An aspartate near the end of a helix, its side chain carrying a negative charge, sits at the heart of this site. It belongs to an N-terminal phage integrase SAM-like domain-containing protein from Streptomyces, and our binder was an antibody Fv. All structures and binding outcomes here came from computation rather than measurement.

The target, possibly a single domain of the protein: MRAGVDDGTYVNPKAGAIRVSELVTLWLDGQTFDNRRTYQRHEQRIRLHVVPTPLGKMRVKDVSASALRDWLRGQRELLEDSTLRLVFNNLQSAFDLAVDDELIRKNPCHLRAV

The starting Fv: VH: QVQLQQSGADLVRPGASVKLSCTASGFTSPNTYFHWVKQRPEQGLEWIGRIFLAKGTTKYAPKFQDKATLTADTSSNTAYLQLSSLTSEDTAVYYCGRGYLYISWGQGTTLTVSS VL: DIVMTQSQKLMSTSVGDRVSITCKASQIVTLPLAWYQQKPGQSPKPLIYLISARATGVPDRFTGSGSGTDFTLTINNVQSDDLADYFCLQSKNGRVTFGAGTKLELK

Backbone model:
């Protein structure tokens, strides 16, 4: 639609269109770890418990509290509570960066009932 | 939108040290990175390093590991670049940037190192 | 460090043309690739991030594309206001490197 594209004020509506799996992987790549083993543990947890899930495949801008609750419910059947907390904290930190980088307006991990 | 204000231009002698500052205002969060970049006339941009504001953890480009020190003050949303043992090669404009994937840049600080 | 190579240091163009500025990485860069515009005496301004997402206020005649090691900034219908230096930037592993820049000037 040519009429919907104005004279240089157009904002790409895909700013938050990257997938959750891509966001959390980019977040991980930016972190400073003391050693390679710590990095590998975080990478493994993300690769196994975020990337292949419905949440991991969602666009960052589309993530809701209910999507996070569904993910938590599903992963609770697979993970010890302490491990699930670590993965959730990683997701929360990744979404915090997305808010700061203006990919989304609110961190869905901070919404009520999550 | 976040705005970045850098400290004013500075003229210093060789061998001295200088500390440049960059303050973020507007809606800000400590869960962000501040970057420092050097640009000499007719040359490209060189990344010096970055600091994660909330924890103070840093990464440096190898060229600058012995030249630059990055620090931050979470309470004032301010990042600092300290440059040591200044030479004429340090004469440049220094930019601070804020963010990770989408970086917003400050106005720049001109540093002149002259006898 | 990942070396970013912009093989064209200077490109001459005319208003209304389509220009493609290229950037080649020495290693694979998956997503954290950006393009910046800089005019004389000004700070760099973001154009493109995540390979193809336009920054706020950037007109749609600026497009980014590419994958792996090969990336392109395309400017359609060049305007006189687009005459500037253009830099690619990668941030894989939280370490930033810039291309040397491509200056776009009028024929």
């Amino acid at each position: 639609m040519r009429a919907g594209v104005d004279d240089g004020t157009y904002v790409n509506p895909k700013a938050g269109a990257i997938r959750v799996s891509e966001l959390v992987t980019l977040w991980l790549d930016g972190q400073t770890f003391d050693n390679r083993r710590t990095y590998q543990r975080h990478e493994q947890r993300i690769r196994l418990h975020v990337v292949p899930t419905p949440l991991g495949k969602m666009r960052v801008k589309d993530v809701s509290a209910s999507a996070l609750r569904d993910w938590l419910r599903g992963q609770r059947e697979l993970l010890e509570d302490s491990t699930l907390r670590l993965v959730f904290n990683n997701l929360q930190s990744a979404f915090d960066l997305a808010v700061d980088d203006e990919l989304i307006r609110k961190n869905p991990c901070h919404l009520r009932a999550v | 939108q976040v705005q970045l204000q850098q400290s004013g231009a500075d003229l210093v002698r060789p061998g001295a040290s200088v500390k440049l500052s960059c303050t973020a205002s507007g809606f800000t969060s400590p869960n962000t990175y501040f970057h420092w970049v050097k640009q000499r006339p007719e040359q490209g941009l060189e990344w010096i390093g970055r600091i994660f504001l909330a924890k103070g953890t840093t990464k440096y480009a190898p060229k600058f590991q012995d030249k630059a020190t990055l620090t931050a003050d979470t309470s004032s949303n301010t990042a600092y670049l300290q440059l040591s043992s200044l030479t004429s090669e340090d004469t440049a404009v220094y930019y601070c940037g804020r963010g990770y994937l989408y970086i917003s840049w400050g106005q720049g600080t001109t540093l002149t190192v002259s006898s | 460090d990942i070396v970013m190579t912009q093989s064209q240091k200077l490109m001459s163009t005319s208003v209304g043309d389509r220009v493609s500025i290229t950037c080649k990485a020495s290693q694979i860069v998956t997503l954290p690739l950006a393009w910046y515009q800089q005019k004389p005496g000004q700070s760099p301004k973001p154009l493109i991030y995540l390979i193809s997402a336009r920054a706020t206020g950037v007109p749609d005649r600026f497009t980014g594309s590419g994958s792996g090691t090969d990336f392109t900034l395309t400017i359609n219908n060049v305007q006189s206001d687009d005459l500037a230096d253009y830099f690619c930037l990668q941030s894989k592993n939280g370490r930033v490197t810039f291309g040397a820049g491509t200056k776009l000037e009028l024929k």

HC and LC mark the binder's heavy and light chains, each numbered sequentially; unprefixed residues are the target's. That aspartate, D101, initially hydrogen-bonded to the backbone of CDR-H3. Nearby lay the acidic D96, D100 and E102, and the hydrophobic I18, L26, L97 and L103. Each variant was built on, and compared with, the best design so far, called the reference.

With LC L50W in CDR-L2, predicted affinity was lower. Leucine had rested against I18; tryptophan also reached L26 and L103 and hydrogen-bonded to D101. However, HC Y100 lost its hold on L26 and its bond to the G30 backbone, suggesting that the bulky ring disturbed CDR-H3.

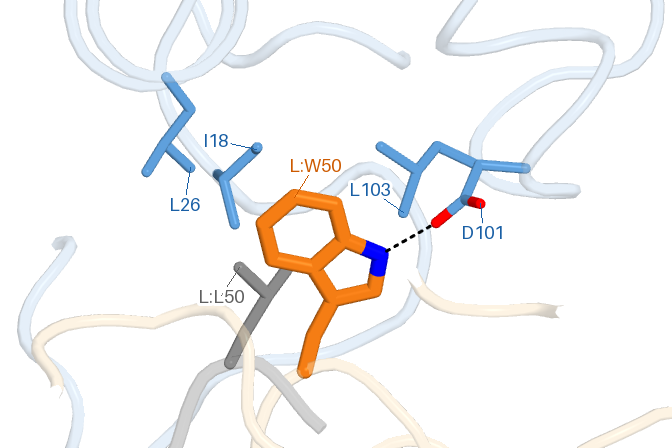
LC L50W beside I18, L26, D101 and L103, with the old side chain gray, the new one orange and target residues blue. Dashes in these pictures mark polar contacts in a single prediction; a bond that most other predictions lack is treated as absent in the text.

HC Y100F + LC S52R was predicted to strengthen binding and became the reference. In CDR-H3, phenylalanine gave up tyrosine's hydrogen bonds to the L26 and G30 backbone, but lay against L26 and L97, a plausible home for a nonpolar ring. Neither serine nor arginine at LC 52 made a lasting contact. The replacements came together, so neither can take sole credit.

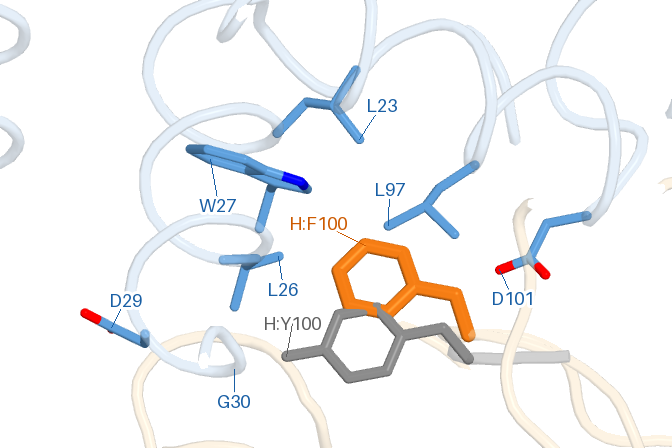
HC Y100F with L26, G30, L97 and D101.

HC F52Y + HC T58N, both in CDR-H2, left predicted affinity about the same. HC 52 went from grazing L97 to leaning on Q31, while HC 58 only brushed T32 either way. Contacts came and went elsewhere, and the reference stayed.

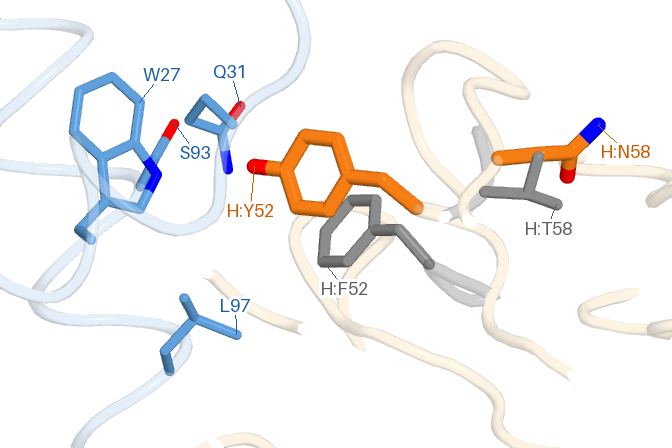
HC F52Y + HC T58N near Q31 and L97.

The calculation was indifferent to HC T32H in CDR-H1. Histidine still pressed against D100 but lacked threonine's hydrogen bond to it, hinting that this bond was dispensable.

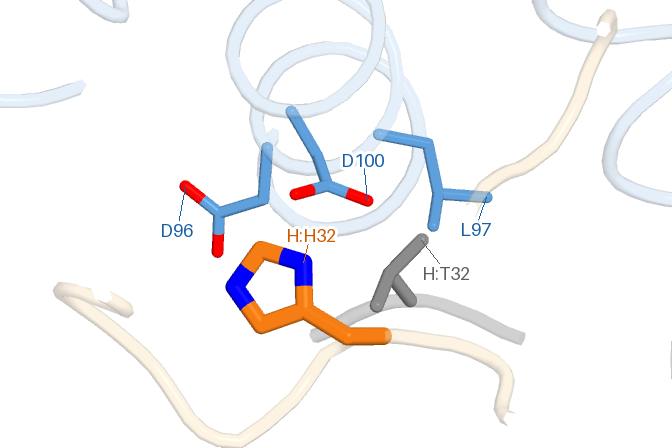
HC T32H with D96, L97 and D100.

HC L101F in CDR-H3 was expected to be a weaker binder. Leucine had contacted L26; phenylalanine added L23, D101 and L103. Yet the backbone bond from HC Y102 to D101 disappeared, as did the bond from HC K59 to D29. The larger ring may have fitted only at its neighbors' expense.

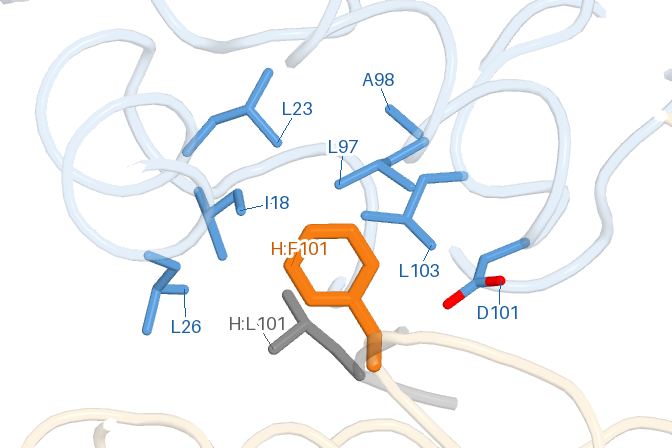
HC L101F among L23, L26, D101 and L103.

Next door, HC Y102D was disfavored by the calculation. The backbone bond to D101 survived, but the ring's packing against that residue was gone. Placing a carboxylate beside the acidic D101 and E102 probably added repulsion.

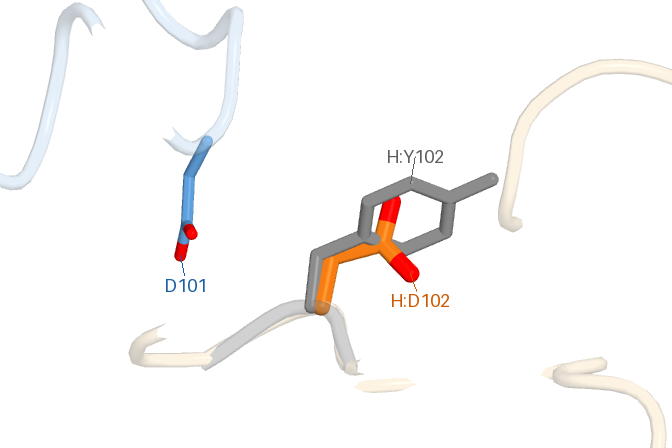
HC Y102D beside D101.

For HC Y33K + HC Y102V, predicted affinity was lower. HC Y33 in CDR-H1 had hydrogen-bonded to Q31 and covered L97, whereas lysine merely skimmed G30. Valine at HC 102 retained no stable contact with D101, and the Fv shifted on the target. Either lost tyrosine could have been responsible.

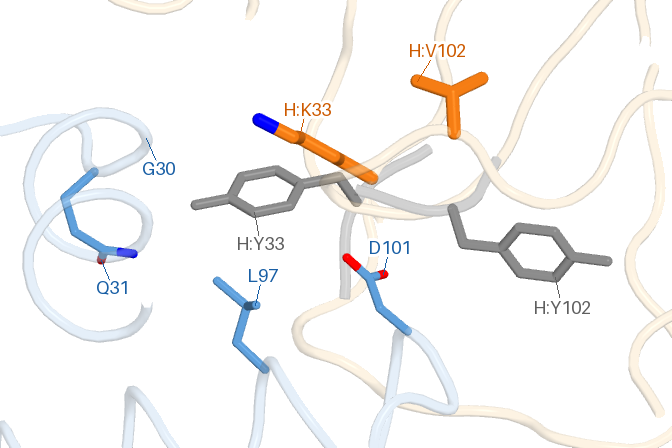
HC Y33K + HC Y102V with G30, Q31, L97 and D101.

HC L101I made no appreciable difference to predicted binding. Like leucine, isoleucine touched L26 and kept the backbone bond to D101. Set beside the phenylalanine result, this suggested room for a medium-sized aliphatic side chain.

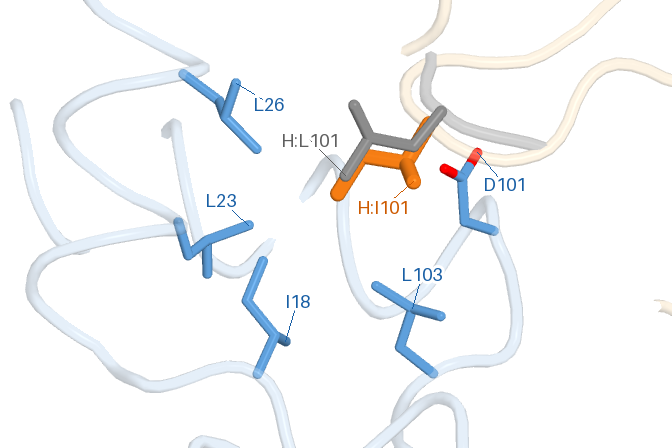
HC L101I near L26 and D101.

HC Y33V + HC F100P was predicted to weaken binding greatly. No reliable bound arrangement emerged, so the new contacts could not be read. Both rings that had lain against L97 were removed, and proline lacks the amide hydrogen that HC 100 presumably offered to D101.

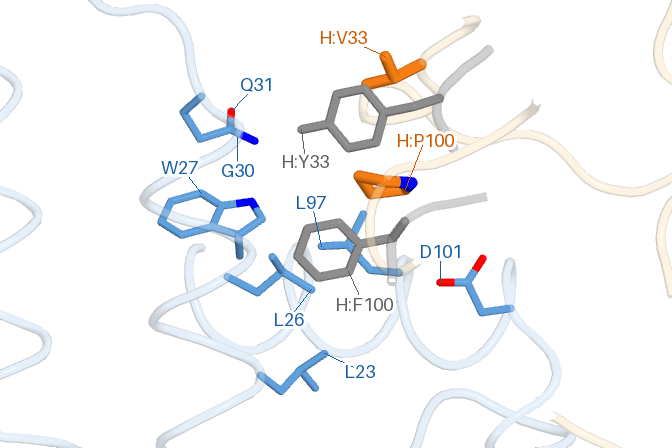
HC F100P + HC Y33V with L26, Q31, L97 and D101.

With LC L31I in CDR-L1, predicted affinity was essentially unchanged. Both isomers nestled against I18, E22 and L26, so the branching pattern apparently mattered little here.

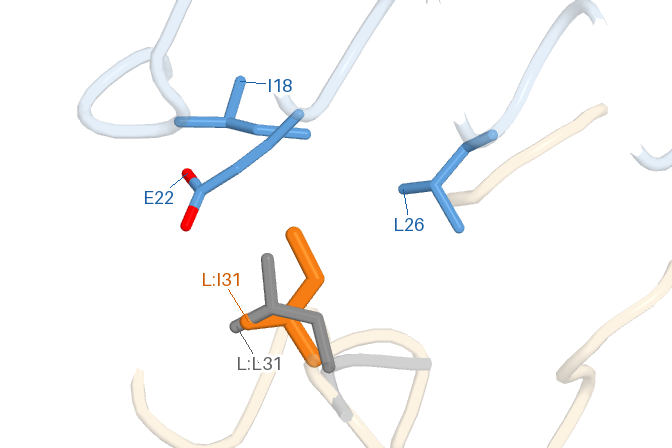
LC L31I against I18, E22 and L26.

HC G99D + LC G94R was expected to be a much weaker binder. The HC glycine, in CDR-H3, had sat just within reach of D100 and D101; aspartate found no steady partner and may have been repelled. In CDR-L3, where glycine had skirted D29 and G30, arginine bonded to the L26 backbone and touched G30. The Fv moved, and HC Y33 lost Q31 and L97, though the blame could not be apportioned.

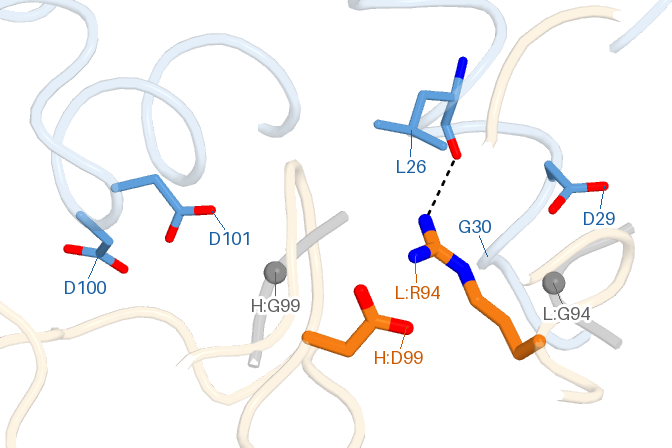
LC G94R + HC G99D with L26, D29, G30, D100 and D101.

HC T32I was favored by the calculation and was carried forward. Like histidine earlier, isoleucine kept the packing on D100 without the hydrogen bond. This time, though, HC F27 settled onto D96, V99 and D100, while some contacts elsewhere lapsed. The branched hydrocarbon may have helped seat CDR-H1 along the helix.

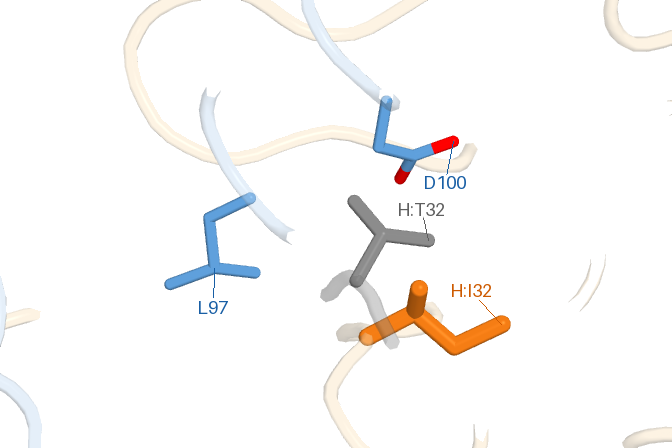
HC T32I near L97 and D100.

LC N93R in CDR-L3 neither raised nor lowered predicted affinity noticeably. Both side chains hovered at the fringe of D29 and G30, and the added positive charge formed no salt bridge.

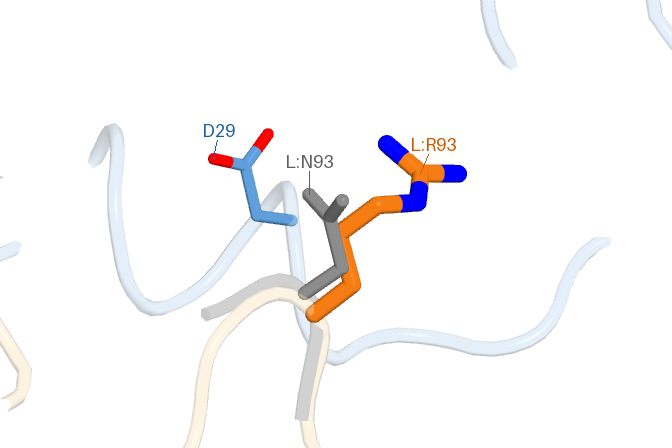
LC N93R near D29.

For HC Y102K, predicted affinity was higher, and this variant became the reference. Lysine preserved tyrosine's packing on D101 and its bond to that residue's backbone, and added a salt bridge to E102. Together with the aspartate result, this pointed to a preference for positive charge on a long side chain.

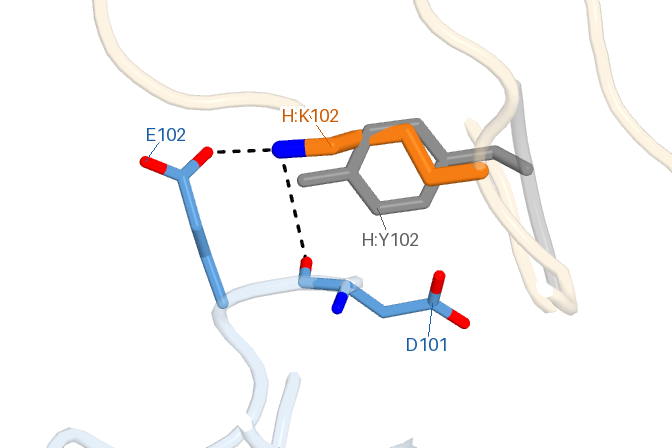
HC Y102K with D101 and E102.

HC I32T + HC K102P was strongly disfavored by the calculation. Threonine regained its hydrogen bond to D100, but proline kept none of lysine's contacts with D101 and E102. The Fv slid into a different position, and CDR-H1 lost contacts with S93 and D96. Both earlier gains had been removed, and proline may also have distorted CDR-H3.

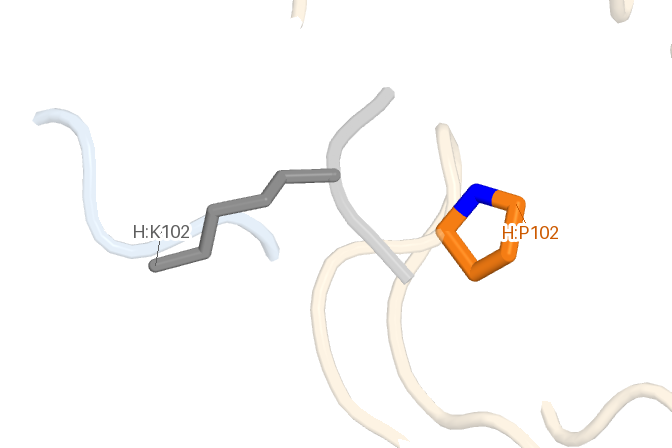
HC K102P, with the old binder superimposed on the new pose and no target residue close enough to show.

The best design overall therefore carried HC T32I + HC Y100F + HC Y102K + LC S52R. Its predicted affinity was much higher than at the start, and its interface was modelled with confidence. Here LC R52 did reach the target, at P13.

Its sequence: VH: QVQLQQSGADLVRPGASVKLSCTASGFTSPNIYFHWVKQRPEQGLEWIGRIFLAKGTTKYAPKFQDKATLTADTSSNTAYLQLSSLTSEDTAVYYCGRGFLKISWGQGTTLTVSS VL: DIVMTQSQKLMSTSVGDRVSITCKASQIVTLPLAWYQQKPGQSPKPLIYLIRARATGVPDRFTGSGSGTDFTLTINNVQSDDLADYFCLQSKNGRVTFGAGTKLELK

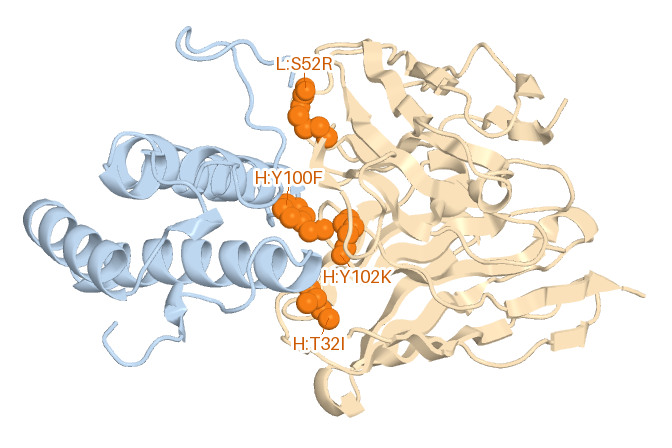
The whole final complex, with the target pale blue, the binder pale orange and side chains that differ from the start as orange spheres.

So what did this target want? The predictions favored a CDR-H3 whose backbone bonded to D101, with phenylalanine at HC 100 against L26 and L97, leucine or isoleucine at HC 101, and lysine at HC 102 reaching E102. Along the acidic helix, they favored isoleucine at HC 32 against D100, where HC R98 kept its salt bridge. The best design also retained HC Y33 across Q31 and L97, and aliphatic side chains at LC 31 and LC 50 on the hydrophobic patch.

The calculations disfavored large rings at HC 101 and LC 50, despite their extra contacts, and aspartate at HC 102. Variants that put proline in CDR-H3, removed HC Y33 or replaced the glycines at HC 99 and LC 94 also fared poorly, though these replacements were only tried in pairs.